# Side-chain changes in a minibinder for a Nitrospira DUF5615 protein

The target was a DUF5615 domain-containing protein from Nitrospira, or possibly one domain of it. The site lay near the C-terminal end of the sequence, where a helical stretch is followed by a β-strand and a short tail.

Target sequence: MKFLLDVCCSSHSLRRLLVECGHDVRLVSETDPRASDETVLAMAHEEGRVVITEDKDFGELIAVQRRPHSGIIRFLELSVSEQVTAMQEVLSHYRSELELRAVMVVTRGRIRVRPRT

Starting minibinder, 72 residues: QPLELRVFPVRITDPEGEIRFATVRIELTPEEARGIVFEARPSEDRPDEFVVSHRDPNGRLVEVFYSPSQLQ

Folding the sequences together gives this model.
């Protein structure tokens, strides 16, 4: 799959996991580190990329402002190692939801999924 | 592994207080489908959504939010 890692989620460990699993990974920090959330979402959708972030503001852009997107994973209150583990679980067990471009919020012991359309 | 599509009835109370039934489709692996108990309730955060929840084989709480347009 294709991913865009927001600045807050661009750890070496998470990027390495995705690349080693054969995914196409872009980093906001290497493209435009000052990009607004609106710009990040538009960049990701233009290329069909799932956004990986910790930032809650993407939820408002999708739910309230109805902006187009190609899927979002938000990690909430997870360490980098927990994010890597959670990402492995999402790719192993929730791949179909990602391919359908769901919005997912992942916390310790919980996954919240909002299917797109 | 082939995915298993589960369909189950959900009781929904509309804004006027009327109760109706709808079906929800959830894609699961065969392992996820075995012995899993699904619970359905109105969303506490959004009055026009409902939540279908279950625990996966690792004990993680999975909550899937549906809007009225996703009901049959």
């Amino acid at each position: 799959m294709k991913f865009l890692l927001d600045v807050c989620c661009s750890s070496h460990s998470l990027r390495r996991l995705l690349v080693e699993c054969g995914h196409d990974v872009r980093l906001v920090s290497e493209t435009d580190p000052r990009a607004s959330d609106e710009t990040v979402l538009a960049m990701a959708h233009e290329e069909g990329r799932v956004v990986i972030t910790e930032d809650k503001d993407f939820g408002e852009l999708i739910a309230v402002q109805r902006r187009p997107h190609s899927g979002i994973i938000r990690f909430l209150e997870l360490s980098v190692s927990e994010q890597v583990t959670a990402m492995q679980e999402v790719l192993s067990h929730y791949r179909s939801e990602l391919e359908l471009r769901a919005v997912m919020v992942v916390t310790r012991g919980r996954i919240r999924v909002r299917p797109r359309t | 592994q082939p995915l298993e599509l589960r369909v189950f009835p959900v009781r929904i109370t509309d804004p006027e207080g009327e109760i109706r039934f709808a079906t929800v489709r959830i894609e699961l692996t065969p392992e996820e489908a075995r012995g899993i108990v699904f619970e359905a309730r109105p969303s506490e955060d959004r009055p026009d959504e409902f939540v279908v929840s279950h625990r996966d084989p690792n004990g993680r709480l999975v909550e899937v939010f549906y809007s009225p347009s996703q009901l049959q």

All structures and effects on binding described here were predicted by computation rather than measured. Each step altered the working design, meaning the best design found up to that point.

## Step 1. R46K/L61G

R46K/L61G was expected to reduce affinity, and the starting sequence remained the working design. The changes kept a positive charge in a binder loop and removed a hydrophobic side chain from the binder's fifth strand. Neither design could be placed reliably on the target, so the comparison was uncertain and no contacts could explain it.

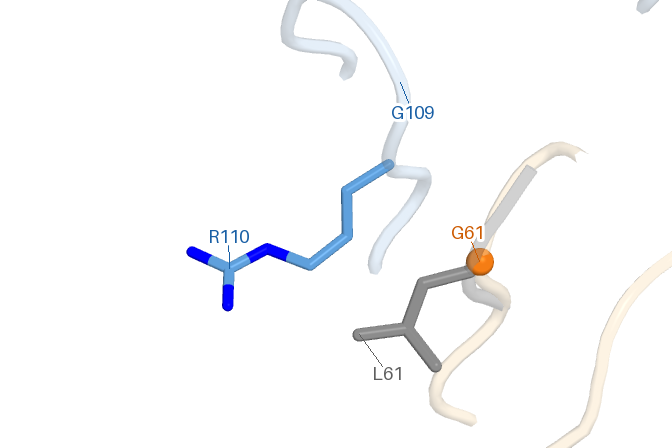
L61G is shown near target G109 and R110, with the old side chain in gray, the new residue in orange and the target residues in blue. Here and below, any dashes link polar atoms that lie close in one sampled model; some don't hold up in repeat predictions, and the text doesn't count them.

## Step 2. E32N/Y66I

E32N/Y66I was expected to enhance affinity greatly and became the working design. The binder now had a credible position on the target, although neither N32, in its first helix, nor I66, in its fifth strand, made a consistent contact. Removing a charge or replacing an aromatic ring with a strand-favoring side chain may have helped indirectly, but the contributions could not be separated.

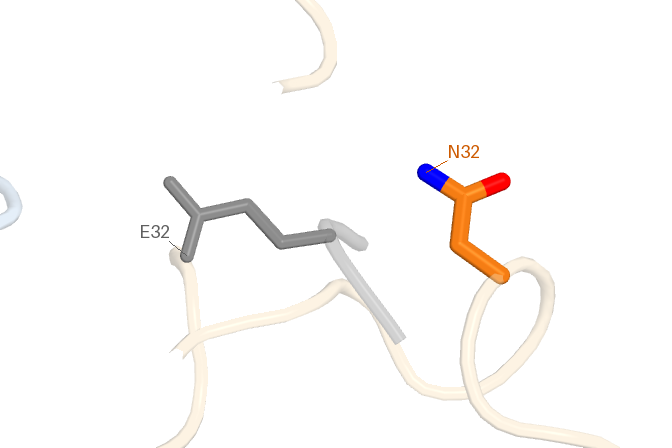
E32N is shown with the old binder laid onto the new pose and no target residue close enough to draw.

## Step 3. Q1N/E49P

A large reduction in affinity was expected from Q1N/E49P, which was discarded. The binder's Q1 had made no lasting contact, whereas its loop residue E49 had formed a salt bridge with target R114. The variant had no dependable docked position. Proline removes the charge and restricts the backbone, making E49P the likelier cause, though it was not tested alone.

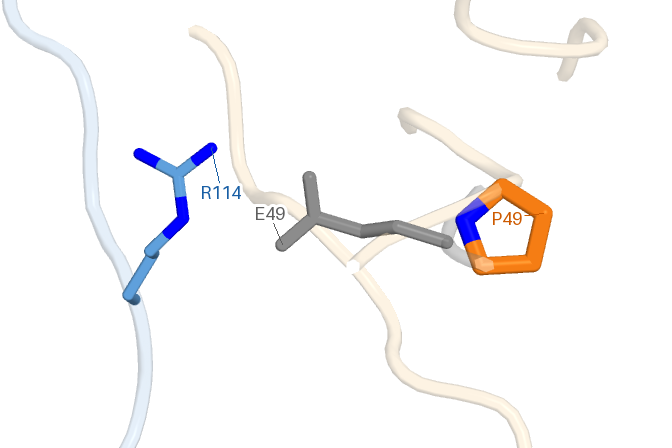
E49P is shown beside target R114.

## Step 4. E49W

E49W alone was expected to reduce affinity sharply, so glutamate stayed. The salt bridge to target R114 was no longer possible, and the binder's placement became uncertain. Tryptophan can stack against arginine, but this position appeared to need a negative charge more than a broad aromatic surface.

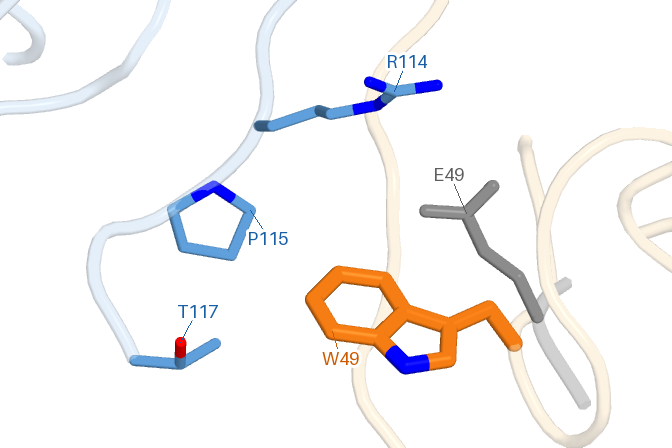
E49W is shown with target R114, P115 and T117.

## Step 5. E63W

With E63W, affinity was expected to fall steeply, and the change was dropped. E63, in the binder's fifth strand, had formed salt bridges with target R110 and R112 while lying against R112. Its backbone had hydrogen-bonded to that of target I111 and V113, pairing the strands. Tryptophan left no reliable model of the complex, plausibly because it put uncharged bulk where the arginines had met an acid.

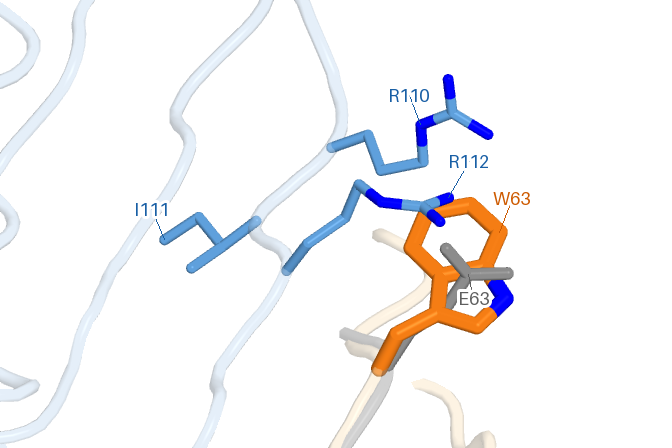
E63W is shown laid onto the earlier design's pose, with target R110, I111 and R112.

## Step 6. E63H

E63H was also expected to reduce affinity greatly and was not kept. Again the binder could not be positioned with confidence. Histidine is smaller than tryptophan and can form hydrogen bonds, but it cannot replace the negative charge facing target R110 and R112. This suggested that bulk alone had not caused the previous loss.

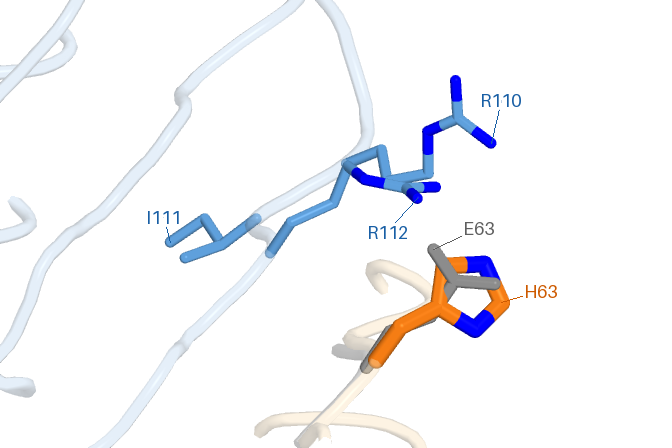
E63H is superimposed on the earlier design's pose, beside target R110, I111 and R112.

## Step 7. I26V/G35R

Together, I26V/G35R were expected to enhance affinity substantially, and both entered the working design. Position 26 lay in the binder's second strand and position 35 in its first helix, and neither touched the target steadily before or after. Neighboring binder E27, however, gained a hydrogen bond to target H93. The smaller valine may have let the strand settle, or replacing glycine may have steadied the helix. Neither change could be credited alone.

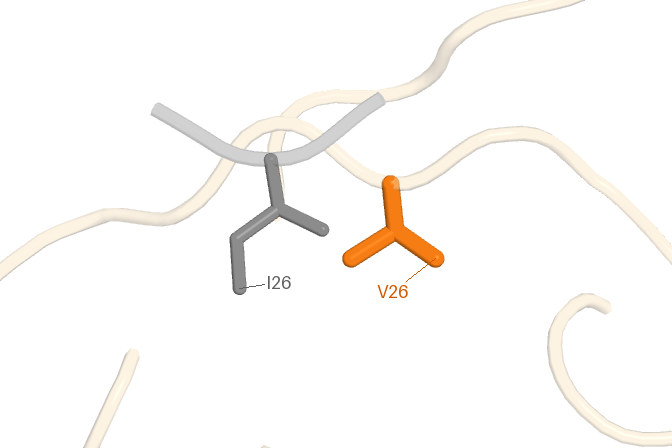
I26V is shown with no target residue near enough to draw.

## Step 8. E27Y/S67Q

E27Y/S67Q was expected to leave affinity about the same and was not adopted. Binder position 27 exchanged its hydrogen bond to target H93 for one to E97, with the tyrosine resting against target Y94 and E97. In a binder loop, S67 had only grazed target T117, whereas Q67 lay against it and hydrogen-bonded to the backbone of P115. Binder R25 also reached target L100, but binder V62 lost target Y94. The gains and losses apparently balanced.

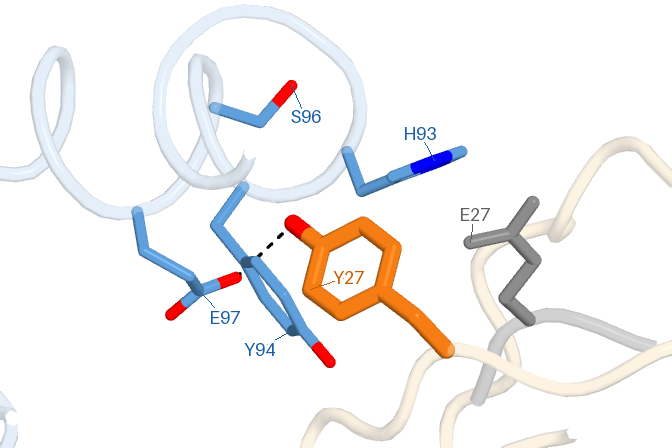
E27Y is shown among target H93, Y94, S96 and E97.

## Step 9. D45E

Little difference in affinity was expected from D45E, so the working design kept aspartate. Either acid in this binder loop formed salt bridges with target R112 and R114. Flexible arginine side chains could presumably accommodate the extra methylene group without benefiting from it.

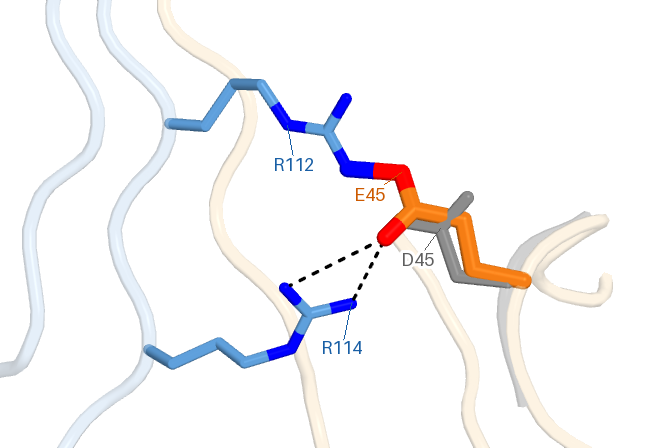
D45E is shown with target R112 and R114.

## Step 10. E63K

E63K was expected to reduce affinity severely and was rejected. Lysine put a positive charge where the binder's glutamate had paired with target R110 and R112, and no trustworthy placement remained. Repulsion may have contributed, but the feature shared with the tryptophan and histidine variants was loss of the carboxylate.

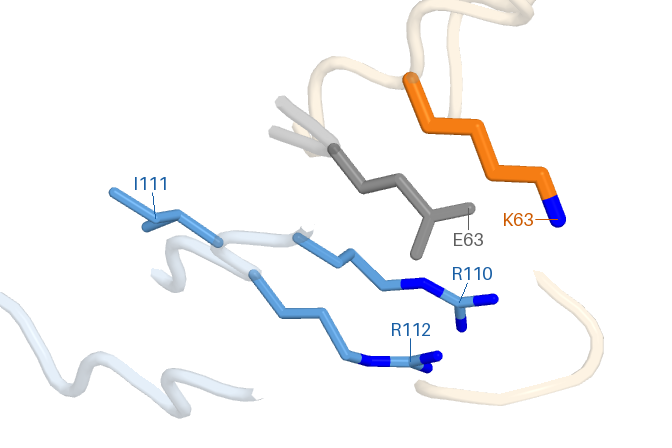
E63K is overlaid on the earlier design's pose, with target R110, I111 and R112.

## Step 11. L3Y/E49R

For L3Y/E49R, the expected reduction in affinity was large, and neither change was retained. Near the binder's N terminus, L3 had rested on target H93. Y3 kept that contact, added a backbone hydrogen bond to H93 and reached Y94. Binder R49, however, lost the salt bridge to target R114 and merely brushed target A63.

Binder D45 and R46 also lost their interactions with R114, and E27 its hydrogen bond to H93, although binder V64 gained contact with target P115. Given the result for E49W, disruption around R114 seemed the likeliest explanation.

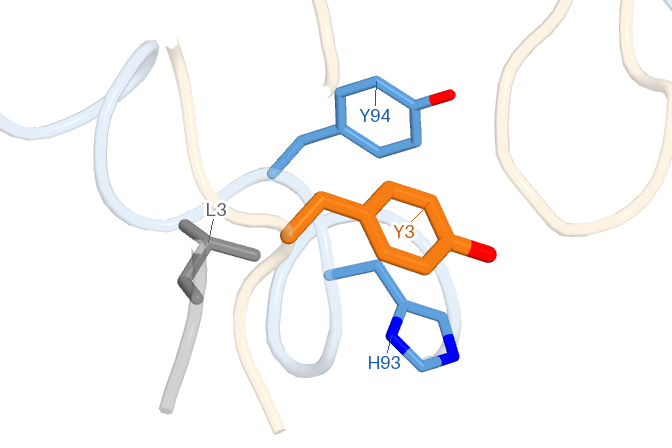
L3Y is shown with target H93 and Y94, the old binder laid onto the new pose.

## Step 12. E27K/V62A

E27K/V62A was expected to reduce affinity and was set aside. In place of glutamate's hydrogen bond to target H93, binder K27 bonded to the H93 backbone, lay against Y94 and formed a salt bridge with E97. In the binder's fifth strand, V62 had packed against target Y94, but alanine scarcely reached Y94 or I111.

Binder D56, P57 and N58 gained packing against the target helix, while L3 lost target H93 and L61 lost target R110. Poorer hydrophobic filling at position 62 may have outweighed the new contacts, though the paired changes left this unproven.

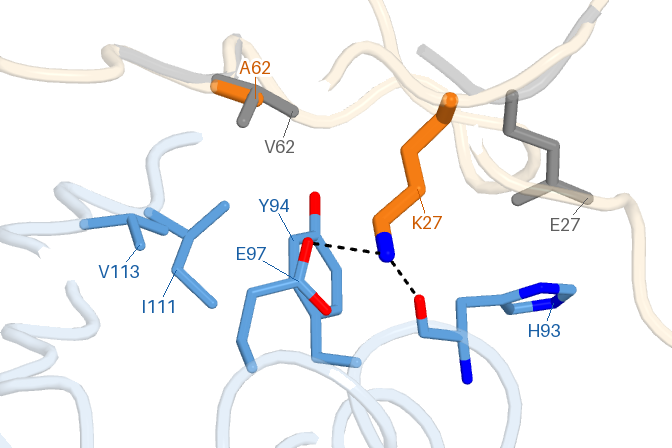
E27K/V62A is shown with target H93, Y94, E97, I111 and V113.

## Step 13. F65D

F65D was expected to enhance affinity and was carried into the working design. Phenylalanine in the binder's fifth strand had lain against target R112 and R114. Aspartate formed salt bridges with them while preserving the packing against R114 and the backbone hydrogen bond to target V113. Charge pairing apparently suited this basic surface better than aromatic contact.

Elsewhere, binder L3, L5 and R25 gained packing against target S92, S96 and L100, respectively. The binder gave up the salt bridge from D45 to R114 and hydrogen bonds from E27 to H93 and from D56 to Y94.

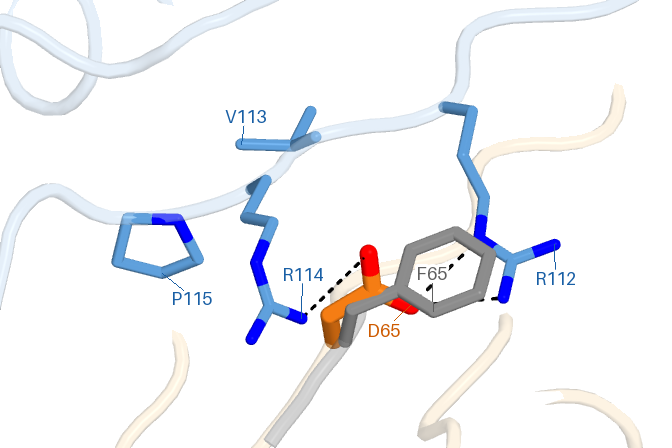
F65D is shown beside target R112, V113, R114 and P115.

## Step 14. N58M/D65F

Affinity was expected to decline with N58M/D65F, leaving the working design unchanged. Binder loop residue 58 traded a hydrogen bond to target E89 for packing against H93. Restoring F65 replaced that position's salt bridges to target R112 and R114 with packing. Binder R25 and D45 gained polar contacts, while L3, L5 and V26 lost packing along the target helix. Reversal of step 13 could account for the decline, so the effect of methionine remained unclear.

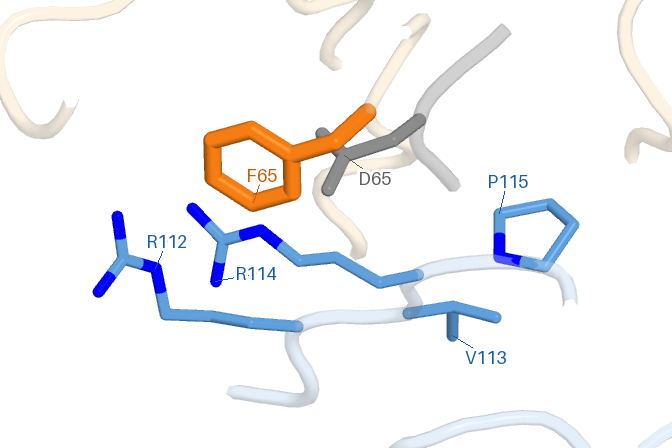
D65F is shown with target R112, V113, R114 and P115.

## Step 15. D45E/N58M

D45E/N58M was expected to reduce affinity greatly and was discarded. Binder D45 now only skimmed target R112, and the longer glutamate formed a salt bridge with it. Binder M58 lost the hydrogen bond to target E89 and hardly touched that residue. Although binder D56 and L61 gained contacts, the packing against target S92, S96 and L100 disappeared.

D45E had been neutral in an earlier background, and N58M had accompanied a smaller loss in step 14. The size of this loss may therefore have reflected the combination.

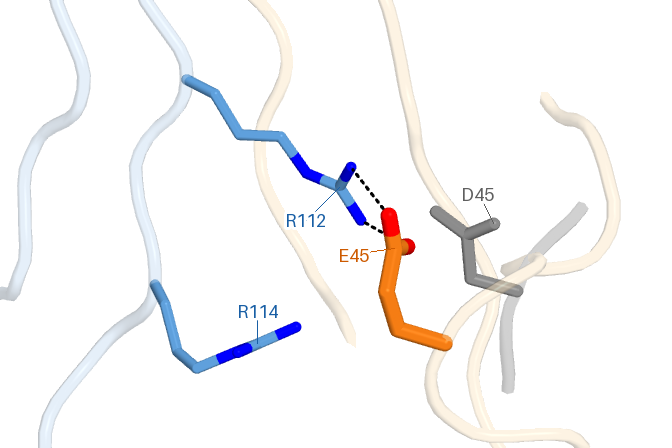
D45E is shown near target R112 and R114.

## Step 16. V26I/V64K

A steep drop in affinity was expected for V26I/V64K, so both valines stayed. Binder V26 had by now come to rest against target Y94, whereas isoleucine made no steady contact. Binder V64 had packed against target V113 and P115, but lysine retained only V113. The binder shifted, with its L3 moving from target S92 and H93 to S96 and E97. A charge on a nonpolar patch or extra bulk at position 26 could each have contributed.

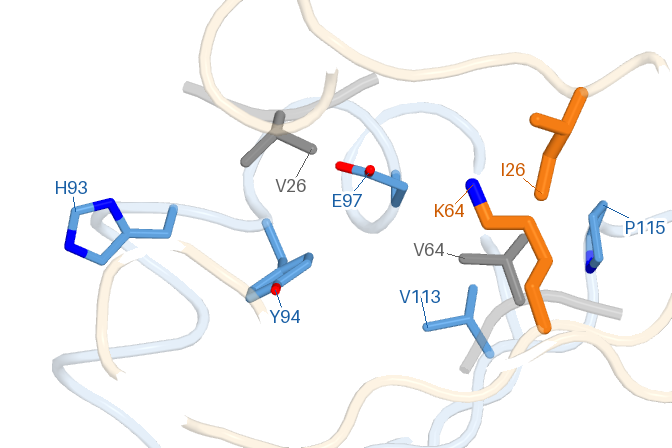
V26I/V64K is shown with target H93, Y94, E97, V113 and P115.

## Step 17. L3F/R46G

L3F/R46G was expected to reduce affinity sharply and was not kept. Binder F3 retained leucine's contact with target H93 but not with S92. Binder R46 had packed against target R114 despite their like charges, and glycine removed both the packing and the possible repulsion.

Binder D45 and D56 regained polar contacts, but V26 lost target Y94 and E27 lost its backbone hydrogen bonding to H93. A looser loop or a poorly fitting ring might have disturbed the interface, and this step could not distinguish them.

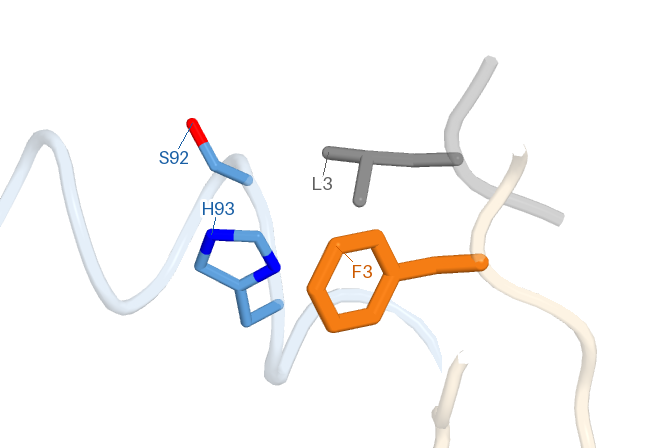
L3F is shown beside target S92 and H93.

## The resulting design and what the target favored

The best design came from step 13 and carried I26V/E32N/G35R/F65D/Y66I. Its interface was confidently predicted, and its expected affinity was far above that of the start.

Final sequence: QPLELRVFPVRITDPEGEIRFATVRVELTPENARRIVFEARPSEDRPDEFVVSHRDPNGRLVEVDISPSQLQ

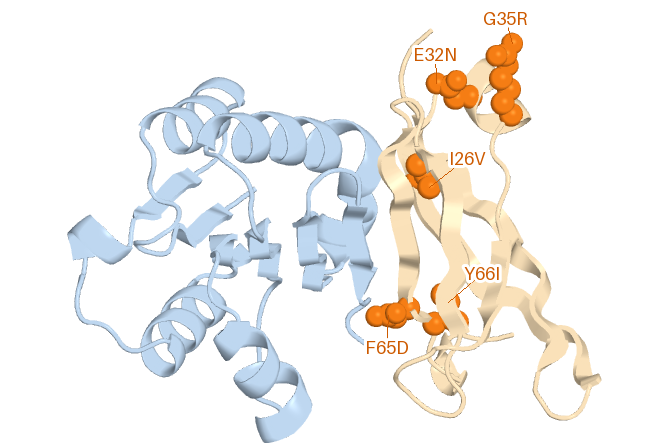
The whole final complex is shown with the target in pale blue, the binder in pale orange and the side chains that differ from the start as orange spheres.

The predictions favored a binder strand paired with the target's strand through the backbones of binder L61, E63 and D65, with acidic side chains facing the target's arginines. Binder E63 met R110 and R112, D65 met R112 and R114, and loop residues E44 and E49 met R112 and R114, respectively. Single changes supported the acids at 49, 63 and 65, while position 45 accepted either acid when tested alone.

Between the strand's acids, the models favored compact hydrophobic side chains, with binder V62 against target Y94 and I111, and V64 against V113 and P115. Along the target helix, binder L3, L5, R25 and V26 supplied packing, and E27, H54 and N58 supplied hydrogen bonds. These preferences were less certain, resting on paired changes or contacts alone. Binder N32, R35 and I66 made no steady contact but arrived in steps with large predicted gains, which argued for keeping them.

Above all, the predictions argued against removing or reversing the negative charge at binder positions 49 and 63. More tentatively, they disfavored shrinking V62, placing a charge at 64, or gaining a local salt bridge at the cost of packing along the target helix.